# Fitting a nanobody to a DUF4363 family protein

The starting design is a 113-residue nanobody (VHH) that rests against a mostly helical surface of its target, a DUF4363 family protein from Bacillota. Every structure and binding outcome here comes from computation rather than measurement.

Target sequence: MKKELIAGTLLILLLAASYYNVYWLDRFVGELEDEVILSRACMEAGQFTDAEASLRRAIDRWIAADGYTHIFIRHSEIDSATDAFYDLLSDVKARDTESAVGSTEKVMAHLQGLVGMERPTLGSIF

Starting binder: DVQLVESGGGLVQPGGSLRLSCAASESIRGLRMIAWYRQGPGEQRELVAVILRRGTTWYADSVKGRFTISRDNAKNMVYLLMSNLRPEDTAVYYCNRDDNGPWGQGTQVTVSS

Predicted starting complex, target first:
């Protein structure tokens, strides 16, 4: 009796934590996407200092969350997103707006892929 | 595509204020970026101010401290409040989103004594 109640409670807590993690990840990724989009807009406007500052804010947030994101996201997907961020930073530092637009699309694709991969669905659970 | 219609332009004296409006044909809640641009006589269009979906703003150095961009998702409106206007702010002002949406007619702002 007590063992079944303890096991049931732990299952409910794990499901609640998983749901909260998906919600948090969606918000976190959205904030990164906004900074990356702002960086691109600044690049297209010739405001290269502001573009680099915006992108570095996104990268700093991404790196700061590393311990947390590794709990729920595969290492290879984190590494791929990190590589895409640094490829974009190289384009921004070189002031190469044409390449930066393409690299922005790759970063956005990686970020949106993270949210889609980690989102539990009722179909996949039941 | 989303249609964005600019309004609120006019003739003002230097130091004056003006509020531009950008009305959207569709909900702006899903748009990640809405921005104001301007194009002076014989000049290329330049980015003036940006507002992102989550409320972050950016301003060109030439307008920092004088212009304020805001959005009202309930009314499907984006505003540009221009204060302490200068003759170099004279231009046609446009709003647009972050992708290749069509440009509107713009709204003329003329700052002249």
């Amino acid at each position: 009796m007590k063992k079944e109640l303890i096991a049931g409670t732990l299952l409910i807590l794990l499901l609640a934590a998983s749901y909260y993690n998906v919600y948090w990840l969606d918000r976190f990724v959205g904030e990164l996407e906004d900074e990356v989009i702002l960086s691109r807009a600044c690049m297209e406007a010739g405001q290269f200092t502001d573009a680099e500052a915006s992108l570095r804010r996104a990268i700093d947030r991404w790196i700061a969350a590393d311990g947390y994101t590794h709990i729920f996201i595969r290492h290879s997907e984190i590494d791929s997103a990190t590589d895409a961020f640094y490829d974009l930073l190289s384009d921004v530092k070189a002031r190469d707006t044409e390449s930066a637009v393409g690299s922005t699309e790759k970063v956005m694709a990686h970020l949106q892929g993270l949210v889609g991969m980690e989102r539990p669905t009722l179909g996949s659970i039941f | 595509d989303v249609q964005l219609v600019e309004s609120g332009g006019g003739l003002v004296q230097p130091g004056g204020s003006l509020r531009l409006s950008c009305a959207a044909s569709e909900s702006i809640r899903g748009l990640r970026m809405i921005a104001w641009y301007r194009q002076g006589p014989g000049e290329q269009r330049e980015l003036v101010a940006v507002i992102l979906r989550r409320g972050t703003t950016w301003y060109a150095d030439s307008v920092k401290g004088r212009f304020t961009i805001s959005r009202d998702n309930a009314k499907n409106m984006v505003y540009l409040l221009m204060s302490n206007l200068r003759p170099e702010d004279t231009a046609v002002y446009y709003c647009n989103r972050d992708d290749n949406g069509p440009w509107g007619q713009g709204t003329q702002v003329t700052v002249s004594s």

Numbering is sequential along each chain rather than following an antibody scheme. The binder's M33, L47, V50, L52 and W58 cover a largely nonpolar patch formed by the target's I37, L38, A41, C42 and A45. At the edges, the binder's R32 forms salt bridges with target E33 and D34, and its D98 pairs with target R40. Each variant puts one mutation into the running best and is compared with it.

## G to N at position 30

The binder's G30, in CDR1, has no lasting contact with the target. Binding is evaluated for N here, which is predicted to neither help nor hurt, so the starting design stays. N30 also makes no steady contact, which probably explains the indifference.

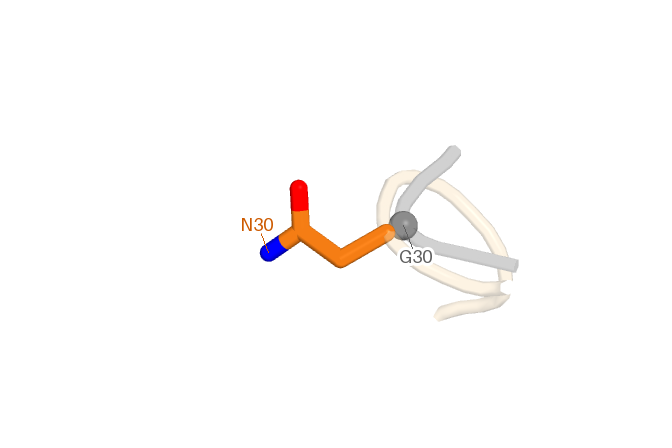
G to N at binder position 30, with the old side chain gray and the new one orange; target residues, blue in close-ups, are too distant to be drawn here. Dashes in these pictures mark polar contacts in a single prediction; only those that persist from model to model count as bonds in the text.

## R to K at position 53

The binder's R53, in CDR2, only grazes target D34. K, when placed in the running best, leaves predicted binding about where it was and is not kept. It preserves both the positive charge and the glancing contact, so little changes locally.

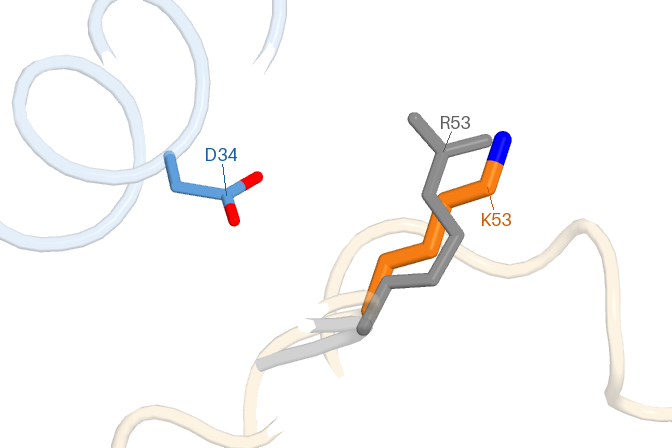
R to K at binder position 53, with target D34.

## R to L at position 32

The binder's R32, in CDR1, lies against target E33, I37 and M108 and pairs its charge with E33 and D34. If the binder is given L here, it is expected to bind better, and this variant becomes the running best.

L32 touches only target I37. Meanwhile, binder L52 also reaches I37, and binder T56 gains a hydrogen bond to target D34. A plausible reading is that a compact hydrophobic residue suits I37 and frees D34 for CDR2. Exposed salt bridges compete with water and can be worth less than they look.

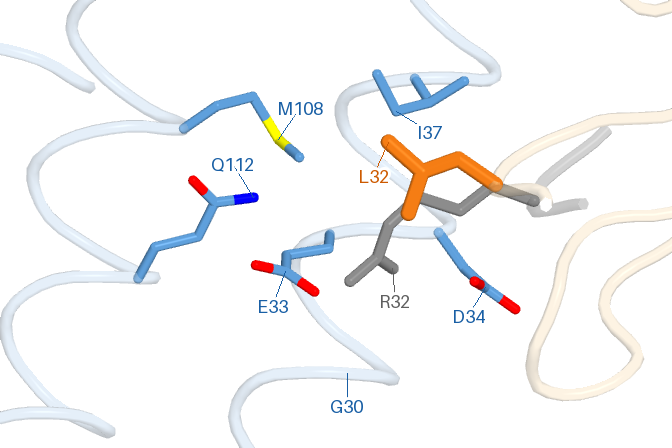
R to L at binder position 32, with target residues including E33, D34, I37 and M108.

## R to Y at position 54

In the running best, binder R54 forms a salt bridge and a hydrogen bond with target D26, rests on G30 and D34, and bonds to D34 through its own backbone. Evaluating Y here predicts a gain in binding, and the mutation is carried forward.

Y54 gives up D26 but keeps the contacts with target G30 and D34, including the backbone bond. Glycine leaves an open spot on a helix, and a flat ring may cover it better than a flexible arginine does.

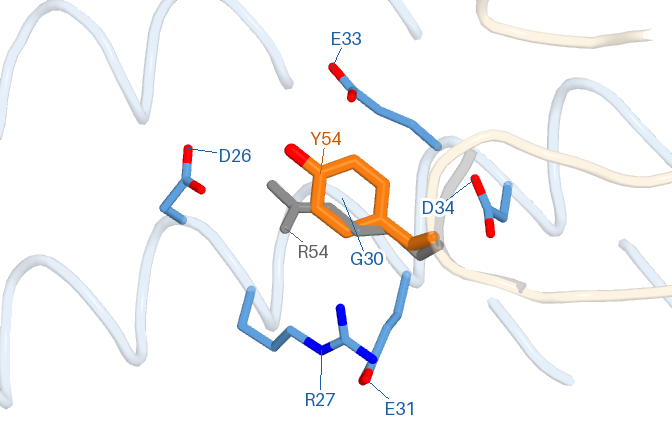
R to Y at binder position 54, with target residues including D26, G30, E31 and D34.

## L to Y at position 52

The binder's L52 nestles among target D34, I37 and L38. Y, placed in the running best, shifts predicted binding sharply for the worse, so L stays. The complex can no longer be modelled reliably, leaving no contacts to interpret. The large ring may simply not fit.

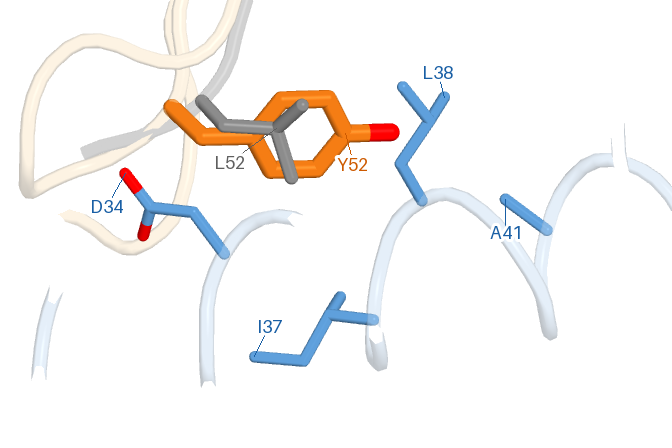
L to Y at binder position 52, with target D34, I37, L38 and A41.

## L to H at position 52

This mutation replaces the same leucine, again beside target D34, I37 and L38. Given H, the binder is expected to bind far worse, and the variant is dropped. Once more, no trustworthy arrangement emerges. A rigid, polar ring is plausibly a poor match for these hydrophobic neighbors.

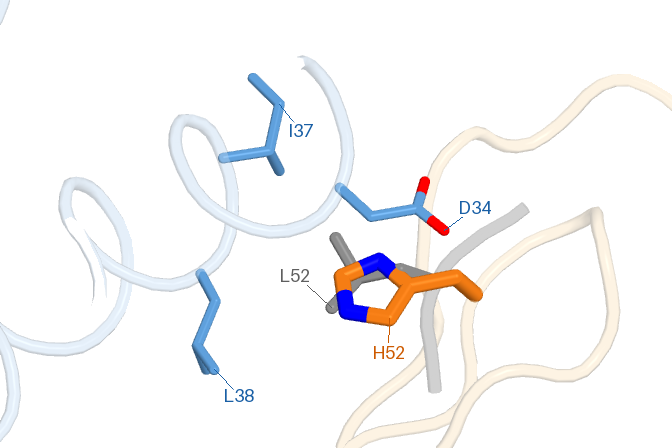
L to H at binder position 52, with target D34, I37 and L38.

## L to V at position 52

Here valine shortens the side chain that spans target D34, I37 and L38. The evaluation predicts neither help nor harm, and L remains.

V52 touches only D34, and binder G55 and T56 lose their hydrogen bonds to that residue. New contacts, from binder R53 to target E33 and from binder Y54 to target E31, may compensate.

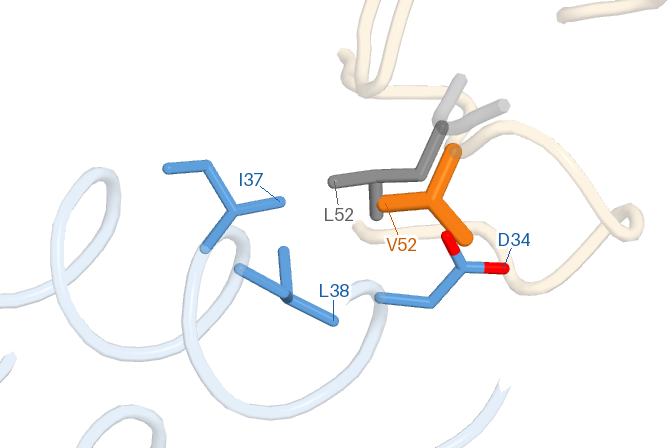
L to V at binder position 52, with target D34, I37 and L38.

## L to I at position 52

Isoleucine offers target D34, I37 and L38 the same bulk as leucine, branched differently. In the running best, it shifts predicted binding unfavorably and is set aside.

I52 reaches the same target residues, while binder R53 trades its backbone bond to target D34 for a salt bridge with E33. The contacts don't clearly explain the decline. Branching near the backbone is unlikely to be the whole cause, since valine shares it.

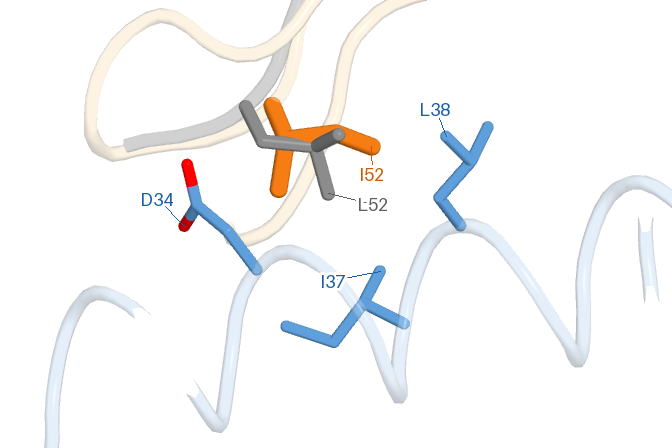
L to I at binder position 52, with target D34, I37 and L38.

## T to K at position 56

The binder's T56 sits against target D34 and hydrogen-bonds to it through both side chain and backbone. With K here, the binder is expected to bind about as well, so T stays.

K56 retains the backbone bond, reaches target L38 and forms a salt bridge with E35. Losing the threonine's side-chain bond and approaching the target's positive R57 may cancel those gains.

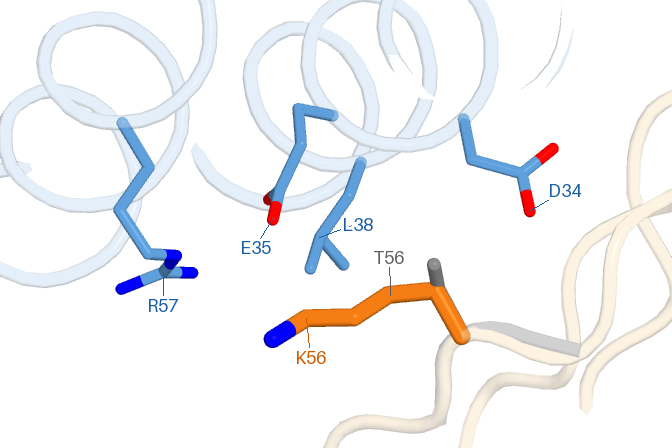
T to K at binder position 56, with target D34, E35, L38 and R57.

## V to A at position 50

The binder's V50 leans on target L38. Testing A here predicts no real change in binding, and the running best stands. A50 only brushes L38, while binder L47 moves from target A45 toward C42 and Q47. The surrounding residues seem able to absorb the smaller side chain.

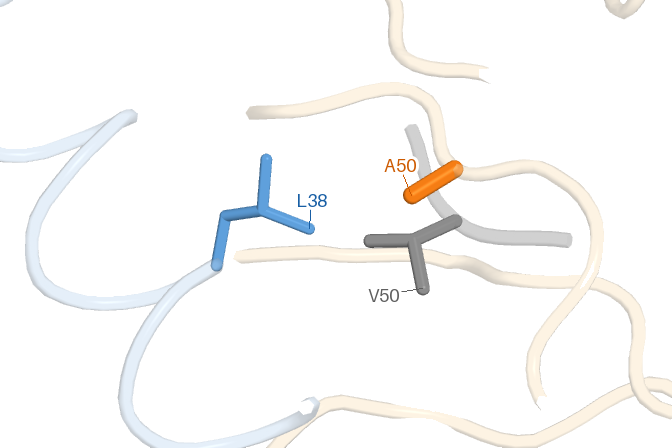
V to A at binder position 50, with target L38.

## T to Y at position 56

This mutation again replaces the threonine bonded to target D34. Y, placed in the running best, makes predicted binding much worse and is discarded.

Y56 just skims target E31 and D34. The hydrogen bonds from position 56 disappear, as do the backbone bonds from binder R53 and G55 to D34. A bulky ring probably unseats the loop, whereas flexible lysine lets it stay in place.

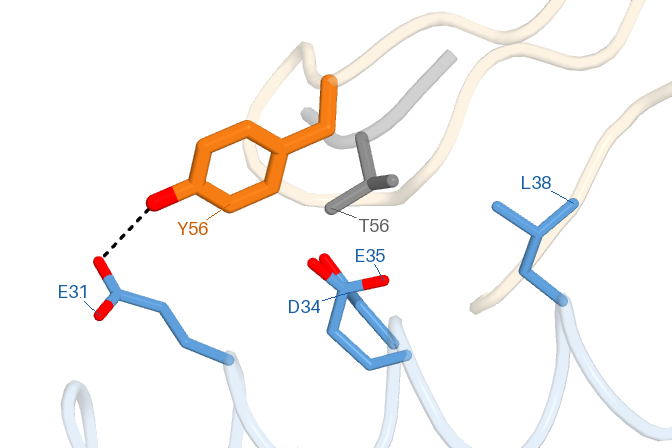
T to Y at binder position 56, with target E31, D34, E35 and L38.

## L to F at position 52

Phenylalanine puts a nonpolar ring where leucine meets target D34, I37 and L38. Given F, the binder is expected to bind worse, so L is retained.

F52 touches D34 and L38 but not I37, and the binder shifts on the target. Binder V50 leaves target L38, and binder R53 loses its backbone bond to D34. Together with Y and H, this suggests that even a hydrophobic ring is the wrong shape here.

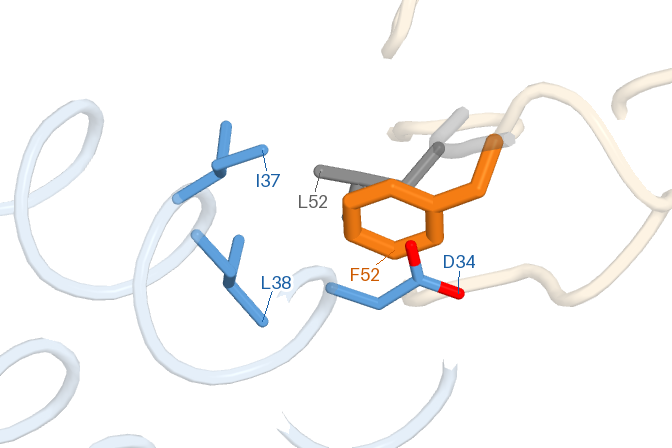
L to F at binder position 52, with target D34, I37 and L38.

## R to F at position 53

In the running best, binder R53 bonds to target D34 through its backbone. The evaluation of F predicts neither gain nor loss, and R stays. F53 makes the same bond, which suggests that the backbone matters more here than the side chain.

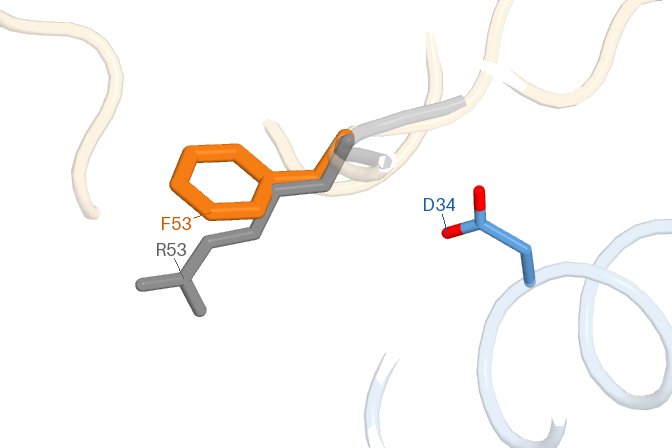
R to F at binder position 53, with target D34.

## D to K at position 99

The binder's D99, in CDR3, lightly touches target E44. Placing K there leaves predicted binding essentially unchanged, so it is not adopted. K99 lies against E44 but forms no salt bridge, which may be why the opposite charge brings no clear benefit.

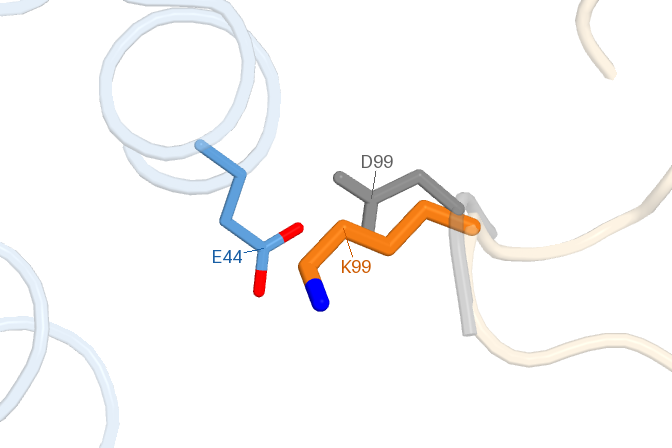
D to K at binder position 99, with target E44.

## T to I at position 57

The binder's T57, in CDR2, makes no persistent contact with the target. If given I here, the binder is predicted to bind better, and this variant becomes the running best.

I57 makes no steady contact either, though binder Y54 now also rests on target E31. The mutation may help position the loop, but the contacts don't establish a cause.

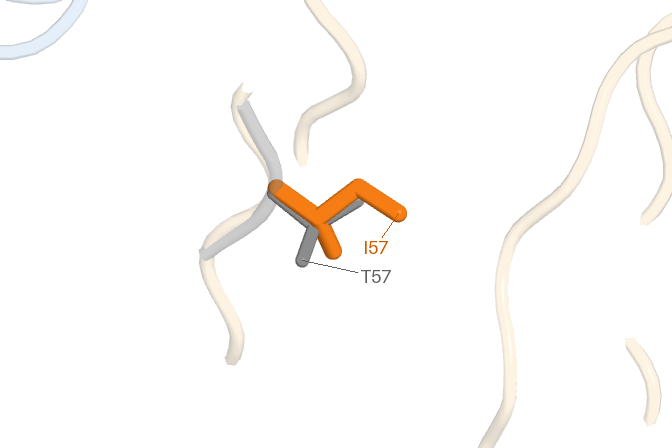
T to I at binder position 57, with no target residue near enough to be drawn.

## L to P at position 52

Binder L52 still sits among target D34, I37 and L38. Evaluating P here predicts a large loss of binding, and the mutation is dropped.

P52 touches only D34. Binder R53 gains salt bridges to target E33 and D34, but binder G55 loses its backbone bond to D34, and binder L32 leaves target I37. Since valine is tolerated, small size is an unlikely explanation; proline's constrained backbone probably distorts the loop.

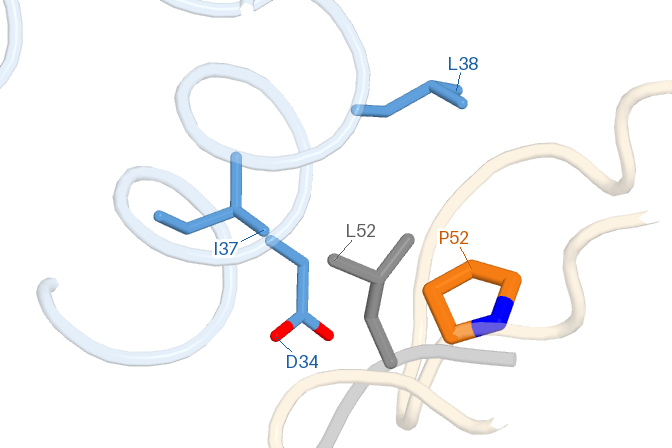
L to P at binder position 52, with target D34, I37 and L38.

## The final design

The best design overall carries R to L at position 32, R to Y at position 54 and T to I at position 57. It is predicted to bind far better than the start, with a confidently modelled interface.

Final binder: DVQLVESGGGLVQPGGSLRLSCAASESIRGLLMIAWYRQGPGEQRELVAVILRYGTIWYADSVKGRFTISRDNAKNMVYLLMSNLRPEDTAVYYCNRDDNGPWGQGTQVTVSS

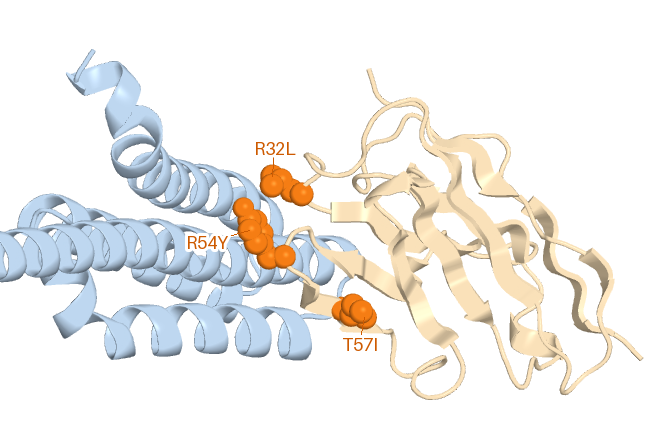
The final complex, with the target pale blue, the binder pale orange and the side chains that differ from the start as orange spheres.

## What this target wants

The predictions favor a CDR2 loop wrapped around target D34, with backbone hydrogen bonds from binder positions 53 to 56. Y suits position 54, over target G30 and E31. Position 56 takes T or K, while 53 accepts varied side chains. I is favored over T at 57, apparently indirectly.

Next to that loop, the models favor hydrophobic cover for target I37, L38 and A41, with L at binder positions 32 and 52. V is tolerated at 52, and A at 50. Binder M33, L47 and W58 complete the patch, with W58 also hydrogen-bonding to target D50, though none of these is varied here.

The predictions argue against aromatic rings, proline or isoleucine at binder position 52, and against tyrosine at 56. Although the target surface is acidic, added positive charge brings no clear predicted gain, and arginines at 32 and 54 fare worse than their uncharged replacements.